# Fitting a minibinder to a bacterial DUF1152 protein

The site on this bacterial DUF1152 domain-containing protein mixes hydrophobic side chains with charged ones and with glycine-rich loops. A binder must cover the greasy surface while replacing the hydrogen bonds that polar groups lose when water is displaced. The candidate is a helical minibinder of 65 residues.

Target sequence: MDLSTSPLFHRLADARHVLIAGAGGGFDVFSGLPLFFRLRELGKQVSLANLSFTRLEAVEGTVLAPGLMRVDAHTNGPEHYFPEGLLARWFLSRGEQVPVYCFERTGVVPLREAYEVLRERLGFDTVVLVDGGTDILMRGDEVGLGTPEEDLSSLAAVDALPLRDKLVVCLGFGVDFHHGVCHAHFLESVSALSQQGAYLGVTALLEGMPEVALYRDAVKDVCERMPRAPSIVSLSVVSALEGEYGDVHRTVRTKGSTLWINPLMSMYWAFDLTAVARRCLYLDSLRDTQTAWEVADRILSFRNQCQRIRPWKDIPV

Starting binder: GSEFLDELSDEELKYAKKIAAKYHDSEDIRRAARDFADKFDIDDPYEAYLVLNYYVYNYARKKRQ

This is the structural model for those sequences.
């Protein structure tokens, strides 16, 4: 490995079938689209999954297991919020039939079991867990955790899978600031993972890249079709790709908040998943949870027992 | 991140912050989440629970002392 070799793509070189899975719900799988397109160009089989915020009870998809549903371009779902269905329809508008596998919000046990069924059905040998944001790297004693429930449920479930390789990729550095994620604590996590050999560097997404143009097109199409619930993360990354900088709001929902568009937002930050999981102070307490309510309870319990919460720190530069 | 957090009205936000400053035990916050959902016609009480826990996790008004 040298300066001319991407550590992320070097790590993925021997993968045959990659599952790109959104960790924290919503549009997280969209953050994996640049990687999806590039890996297919390299001859890999690639599948898309997402832990879903969609009311899957109202989705007419193919149930593969409890809490696991295949969504395609013909799947009917809720009128105002269905990013996975709209993504599948976007693929169809390009002449492709690409399903999205949706996980229900549950506890870690049912989620892990759903991942195991999907692995058996699809035969993927590698998972790339994608976080739109950076809060998946908060280990638990930081002043702010963002919205950890779904990210850490996904992390715990995938950590348990017996796979050739498991990676975490973050897109959208700084977007979690308005959800209380401290930039300095994210960077501290990157340094700690680097000391363990678990930091796979960054890959900048540039507007001239074909894979990035497709990502931008998909995000814009789906957000236009979901005007009540656009993705703050995805739109912020698109703003950064387009060269916007500073206090820029593409949605009414971020007005009056501190949202700082910056070029670090359009970088993929890549990590070894097992090392990220090992660093989390409370992940083990989540592993036997049966419901989403229990996951939330365990995180709250950890925070209540935490003797020292590390305070907010500014980046000195 | 939860898209529901980004859809809160000013009244919902003020209510959530008030509850998060008052309670820290999961049993109390679960009960408050059901009351929150009823008050604001939120269909899923779990979403209300996530909102309250978010402010407990990220709103450092009261250290765990």
């Amino acid at each position: 490995m040298d300066l001319s070799t991407s550590p992320l793509f070097h790590r993925l070189a021997d993968a045959r079938h990659v599952l790109i899975a959104g960790a924290g719900g919503g549009f997280d799988v969209f953050s994996g689209l640049p990687l999806f397109f590039r890996l297919r160009e390299l001859g890999k089989q690639v599948s898309l999954a997402n832990l879903s915020f969609t009311r899957l009870e109202a989705v007419e998809g193919t149930v593969l297991a409890p809490g696991l549903m295949r969504v395609d371009a013909h799947t009917n779902g809720p009128e105002h919020y269905f990013p996975e269905g709209l993504l599948a329809r976007w693929f169809l508008s390009r002449g492709e039939q690409v399903p999205v596998y949706c996980f229900e919000r549950t506890g870690v046990v049912p989620l892990r079991e759903a991942y195991e069924v999907l692995r058996e059905r699809l035969g993927f040998d590698t998972v790339v867990l994608v976080d739109g944001g950076t809060d998946i790297l908060m280990r638990g004693d930081e002043v702010g955790l963002g919205t950890p429930e779904e990210d850490l449920s996904s992390l715990a479930a995938v950590d348990a899978l017996p796979l050739r390789d498991k990676l975490v990729v973050c897109l959208g550095f700084g977007v979690d600031f308005h959800h209380g994620v401290c930039h300095a604590h994210f960077l501290e996590s990157v340094s700690a993972l680097s000391q363990q050999g678990a930091y796979l560097g960054v890959t900048a997404l540039l507007e001239g890249m074909p894979e990035v143009a497709l990502y931008r097109d998909a995000v814009k199409d789906v957000c236009e079709r979901m005007p009540r619930a656009p993705s703050i993360v995805s739109l912020s990354v698109v703003s950064a790709l387009e060269g916007e900088y500073g206090d820029v709001h593409r949605t009414v929902r971020t007005k009056g908040s501190t949202l700082w568009i910056n070029p670090l937002m359009s970088m993929y930050w890549a990590f070894d998943l097992t090392a990220v999981a090992r660093r989390c102070l409370y992940l083990d307490s989540l592993r036997d949870t049966q419901t989403a309510w229990e996951v939330a309870d365990r995180i709250l319990s950890f925070r209540n027992q935490c003797q020292r919460i590390r305070p907010w720190k500014d980046i000195p530069v | 991140g939860s898209e529901f957090l980004d859809e809160l009205s000013d009244e919902e936000l003020k209510y959530a912050k008030k509850i998060a400053a008052k309670y820290h035990d999961s049993e109390d916050i679960r009960r408050a989440a059901r009351d929150f959902a009823d008050k604001f016609d939120i269909d899923d009480p779990y979403e209300a629970y996530l909102v309250l826990n978010y402010y407990v996790y990220n709103y450092a008004r009261k250290k765990r002392q």

All structures and outcomes here are computed predictions, and none is confirmed by experiment. Each mutant is made from, and compared with, the baseline, meaning the best design so far.

## Mutant 1

Imagine the starting binder with R30K and N58E. How would its affinity compare?

Predicted affinity is far lower, and both changes are dropped. In the baseline, binder R30 lies against target W293 and forms a salt bridge with D297, while binder N58 hydrogen-bonds to the target backbone at L145 and G146. The mutant cannot be placed reliably. Lysine lacks arginine's flat guanidinium and glutamate lacks asparagine's hydrogen-bond donor, so either could be responsible.

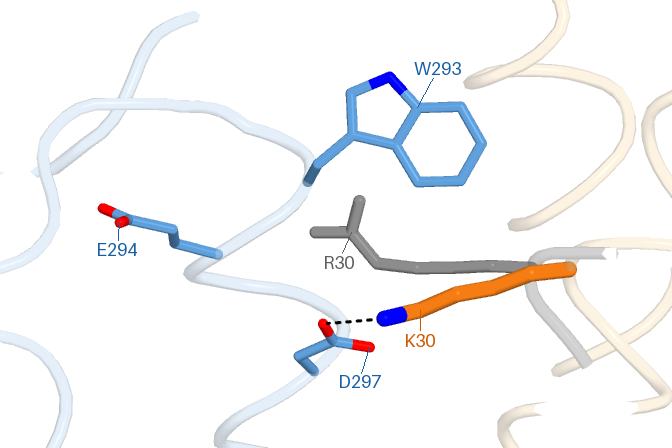
R30K near target W293, E294 and D297, with the old side chain gray, the new one orange and target residues blue. Each close-up shows one of several predicted models, with close polar atoms joined by dashes; the discussion ignores those that don't recur across predictions.

## Mutant 2

If the binder carried R30I, Y46K and Y57W, would binding get stronger?

No, it is predicted to weaken greatly, and the baseline stays. Binder R30 and Y46 both touch target W293, while binder Y57 sits among target P148, I299, L300 and R303 and hydrogen-bonds to E149. With all of these altered and no dependable bound structure, the loss cannot be assigned to one change.

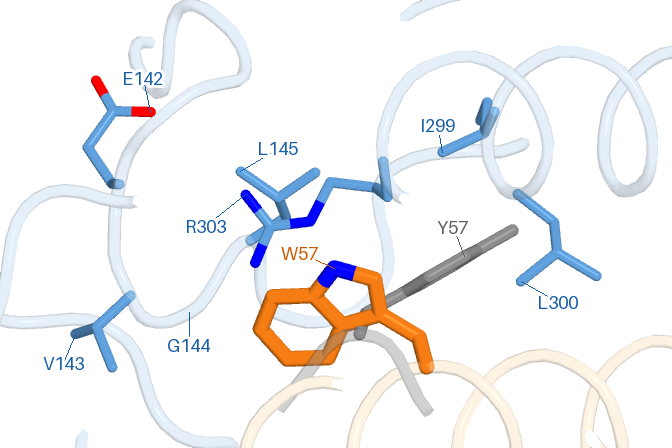
Y57W near target L145, I299, L300 and R303.

## Mutant 3

Do N53W, Y54T and N58Y damage the interface?

Yes, predicted binding suffers badly, and none is kept. Binder N53 only grazes the target, whereas binder Y54 and N58 hydrogen-bond to the backbone of target loops. The mutant's placement is uncertain. Threonine may be too short to reach target H179 as Y54 does, and the new rings may crowd the site.

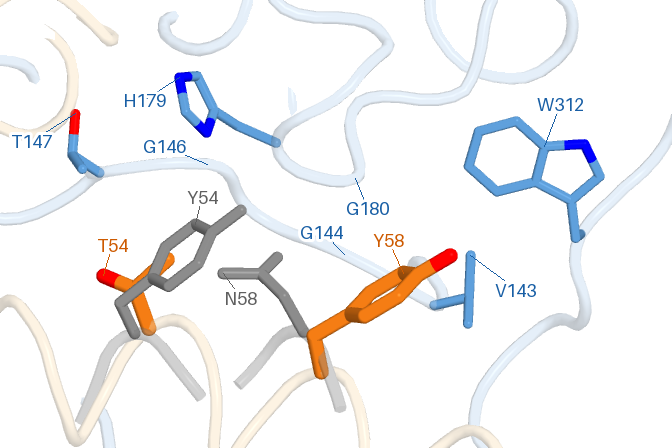
N58Y and Y54T near target G144, G146, T147 and H179.

## Mutant 4

Do R30F and Y57W leave affinity intact?

No, predicted affinity drops steeply, and the baseline stays. No trustworthy complex emerges. Phenylalanine cannot keep the salt bridge to target D297, and tryptophan is bulkier than tyrosine and has no hydroxyl to offer target E149. Either difference might explain the drop.

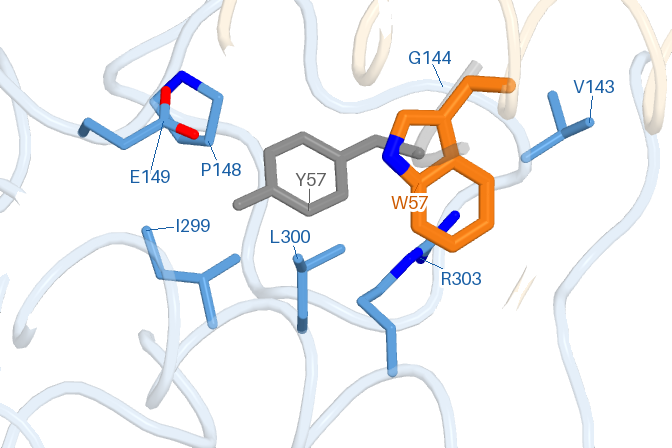
Y57W near target P148, E149, I299, L300 and R303.

## Mutant 5

Imagine a binder differing only by S26I and L50I. How would its affinity compare?

Predicted affinity is higher, and this mutant becomes the baseline. In binder helix 3, S26 hardly reaches the target, but I26 rests against target D297, L300 and S301. In helix 4, I50 touches target E149 as leucine did. Binder E3 also gains contact with target F53. The added nonpolar surface at position 26 is a plausible cause, though neither change is tested alone.

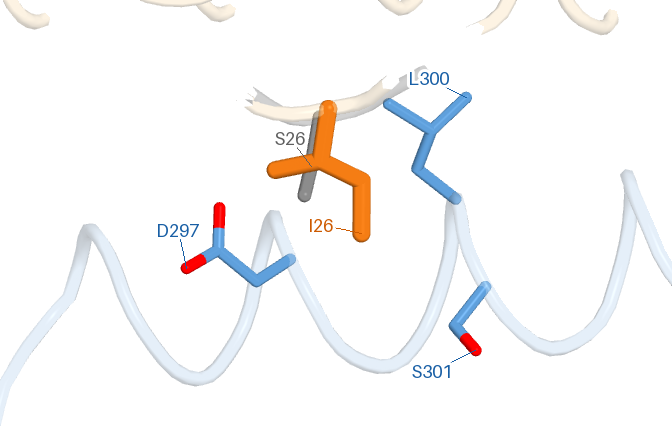
S26I near target D297, L300 and S301.

## Mutant 6

If the binder carried Y49R, would binding get stronger?

Yes, it is predicted to strengthen, and R49 joins the baseline. Y49, in binder helix 4, lies against target W293 and A296 and hydrogen-bonds to D297. Arginine keeps that packing, forms a salt bridge with D297 and bonds to the A296 backbone. Binder A33 also reaches W293. Arginine probably suits this spot because it can both cover an aromatic ring and pair with the neighboring acid.

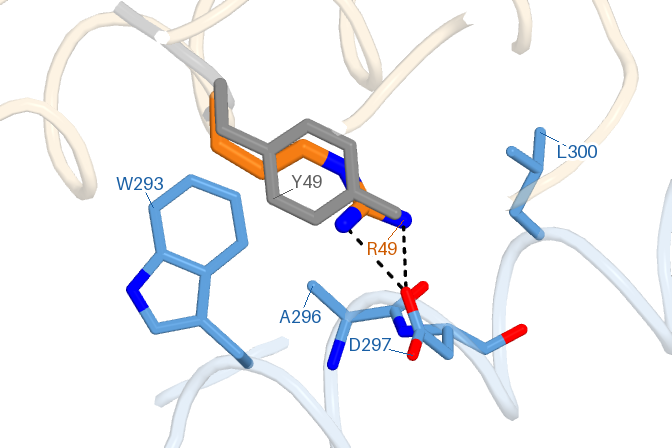
Y49R near target W293, A296, D297 and L300.

## Mutant 7

Is the interface harmed by G1S, P45I and R49Y?

Yes, modelled binding suffers greatly, and the baseline stays. Binder S1 keeps a backbone hydrogen bond to target T147, and binder I45 touches target W293 as proline did. Y49 gives up the salt bridge to target D297, while binder A33 and N53 lose contacts. Undoing Y49R probably contributes, and losing proline at the start of helix 4 may add to the cost.

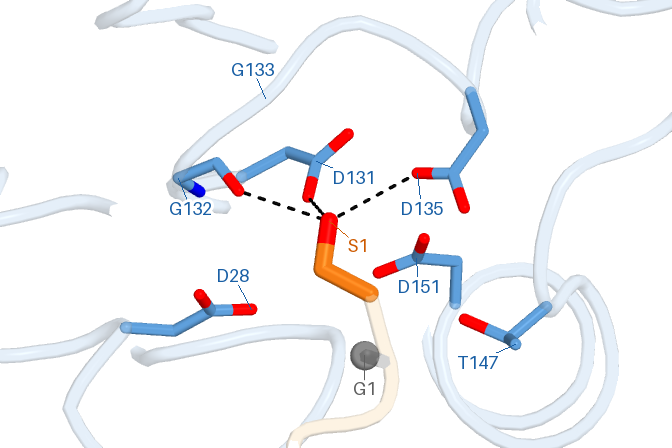
G1S near target D28, D131, D135, T147 and D151.

## Mutant 8

Does E3R leave affinity intact?

Yes, predicted affinity is about the same, and the baseline keeps E3. This glutamate in binder helix 1 hydrogen-bonds to target Y81 and the F27 backbone. Arginine instead leans against target F53 and Y81, so new packing may offset the lost bonds.

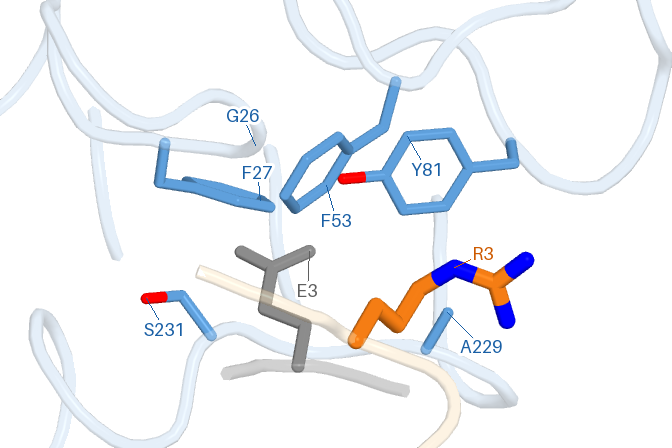
E3R near target F27, F53 and Y81.

## Mutant 9

Picture the baseline with R64A alone. How would its affinity compare?

Predicted affinity is comparable, and the change is not kept. Near the binder's C-terminus, R64 only brushes target R303, N304 and C306. Alanine touches target P311, while binder I26 loses contact with target L300. The long side chain appears to contribute little.

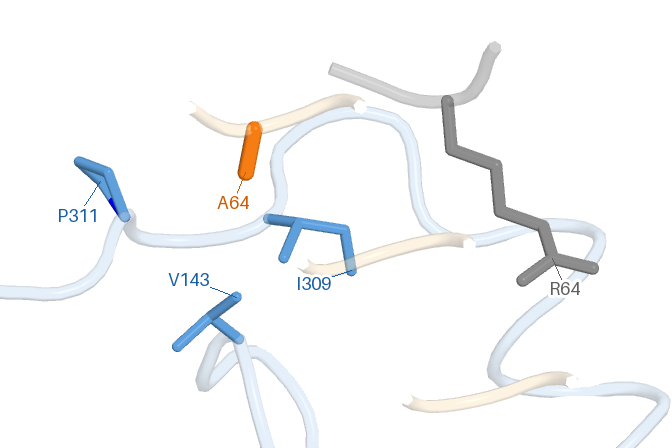
R64A near target V143, I309 and P311, with the old binder laid onto the new pose.

## Mutant 10

Would R64Y make binding stronger?

No, binding is expected to stay about the same, so R64 remains. Tyrosine replaces arginine's glancing contacts with no lasting contact of its own, suggesting that a ring finds nothing to settle into here.

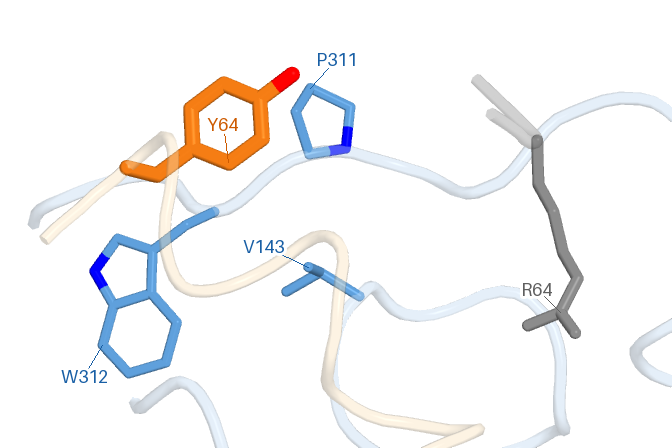
R64Y near target V143, P311 and W312, with the old binder laid onto the new pose.

## Mutant 11

Do G1S, E3N and R49Y damage the interface?

Yes, predicted binding suffers, and the baseline stays. Binder S1 and N3 keep hydrogen bonds to target T147 and Y81 respectively, and both touch target F53. However, Y49 again forfeits the salt bridge to target D297, and binder D44 loses its bridge to target R105. R49Y is the likeliest cause, since the opposite change helps on its own.

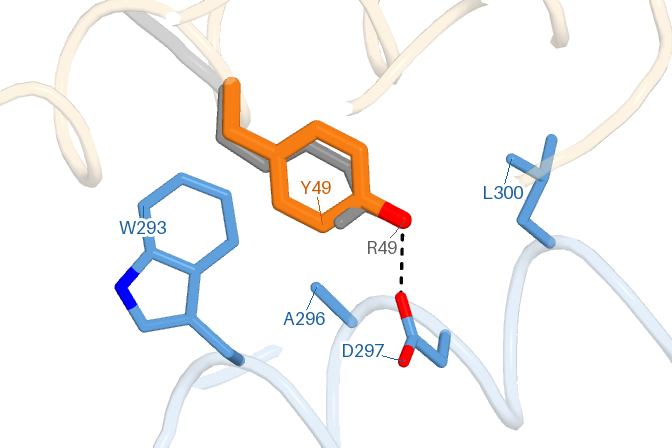
R49Y near target W293, A296, D297 and L300.

## Mutant 12

Do G1S, D10N and N58Q leave affinity unchanged?

No, predicted affinity increases, and all three enter the baseline. Binder G1 bonded through its backbone to target T147. S1 keeps that bond, adds backbone bonds to target D131, D135 and D151, and hydrogen-bonds to target D28 and the G132 backbone. D10N removes a salt bridge to target R253, and binder position 58, by now only loosely in contact, stays so as glutamine.

The acidic pocket plausibly suits a hydroxyl and a positively charged N-terminus. Still, G1S is never tested alone, and it does not form this network in mutants 7 and 11.

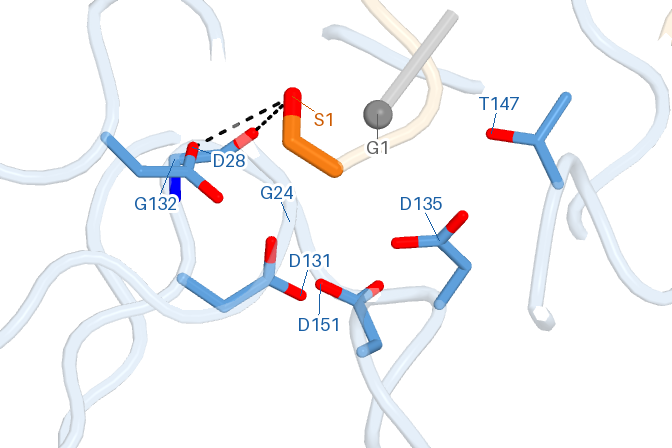
G1S near target D28, D131, G132, D135, T147 and D151.

## Mutant 13

Suppose the binder differs only by R64N. How would its affinity compare?

Predicted affinity is roughly unchanged, and R64 stays. In this baseline, binder R64 hydrogen-bonds to target R303 and N304, whereas asparagine merely skims target I309. Those bonds seem to be worth little, perhaps because water competes for them near the helix end.

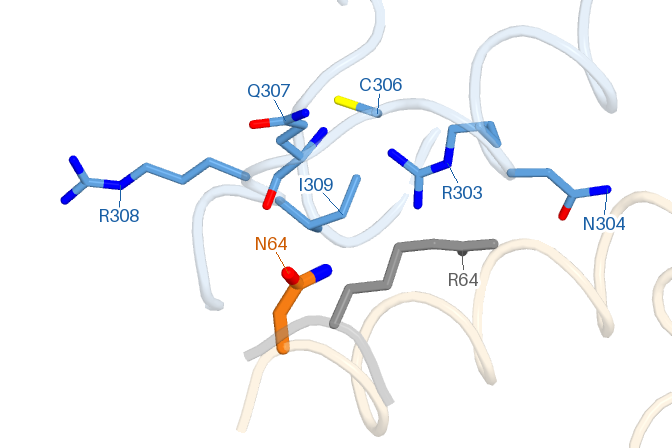
R64N near target R303, N304 and I309.

## Mutant 14

If the binder carried R30Y and Y57R, would binding get stronger?

No, it is predicted to weaken sharply, and neither is kept. Binder Y30 still touches target W293, but a hydrogen bond replaces the salt bridge to D297. Binder R57 gains a salt bridge to target E149 yet loses tyrosine's contacts with target L145, I299 and L300. The new charge pair apparently cannot repay these losses, although the two changes cannot be separated.

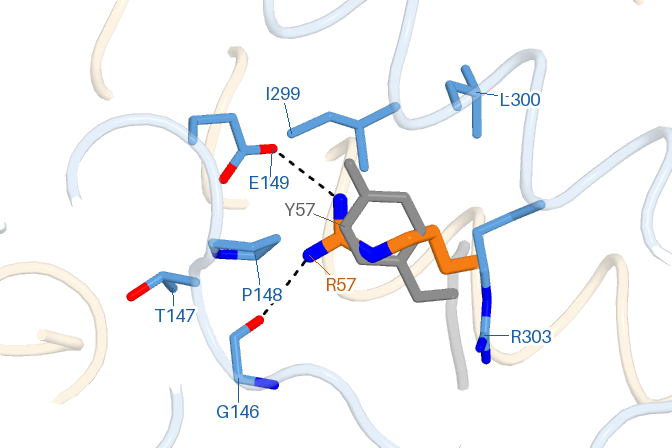
Y57R near target P148, E149, I299, L300 and R303.

## Mutant 15

Do S2L and I50H harm the interface?

Yes, modelled binding suffers severely, and the baseline stays. Binder L2 touches the target loops but loses serine's hydrogen bonds to target D135 and H179. Binder H50 keeps isoleucine's contact with target T147 and adds bonds to E149 and E150. Binder S1 and D6 lose bonds to target D131 and H178 respectively. Extra bulk at either position may unsettle the binder's N-terminal segment.

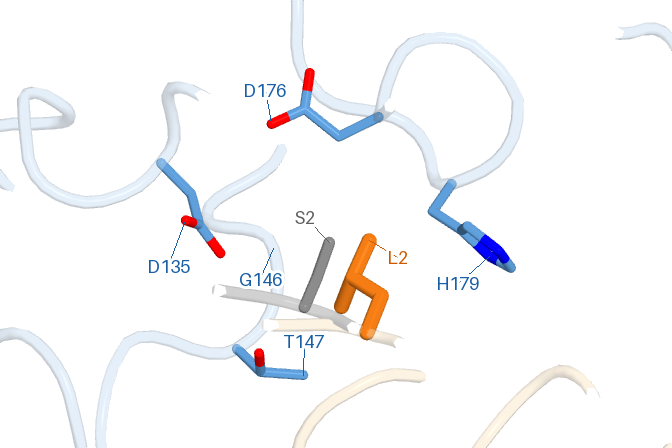
S2L near target D135, G146, T147, D176 and H179.

## What this target wants

The best design is mutant 12, which carries G1S, D10N, S26I, Y49R, L50I and N58Q. It is predicted to bind far better than the start, and its interface is modelled with confidence.

Final binder: SSEFLDELSNEELKYAKKIAAKYHDIEDIRRAARDFADKFDIDDPYEARIVLNYYVYQYARKKRQ

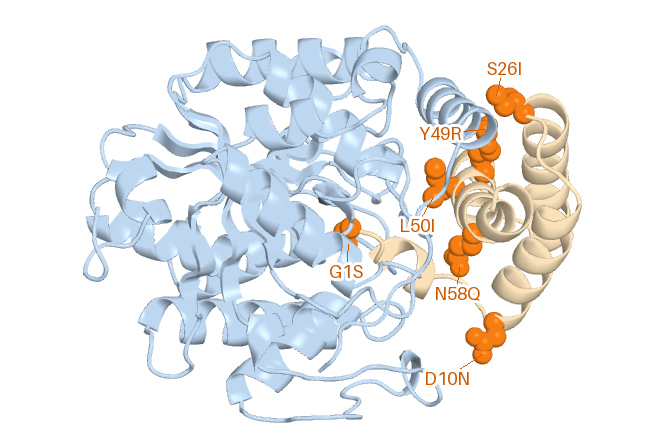
The final complex, with the target pale blue, the binder pale orange and side chains that differ from the start as orange spheres.

The predictions favor arginine beside target W293 and D297, where it offers both packing and charge pairing. The evidence is direct at binder position 49 and rests on combined changes at position 30. Around target L300, they favor hydrophobic cover from binder I26 and Y57, with I29 and V56 alongside. Binder Y46 and Y54 also combine ring contacts with hydrogen bonds, though neither is tested alone.

At the binder's N-terminus, the favored design has small polar serines at positions 1 and 2, facing the target's aspartates and loops, and an aliphatic residue at position 50 beside target T147. Binder position 64 tolerates varied side chains, and position 3 tolerates a charge reversal.

The predictions disfavor combinations that remove a salt bridge to target D297, replace binder Y46, Y54 or Y57, or enlarge binder positions 2 and 50, even when new contacts appear in exchange.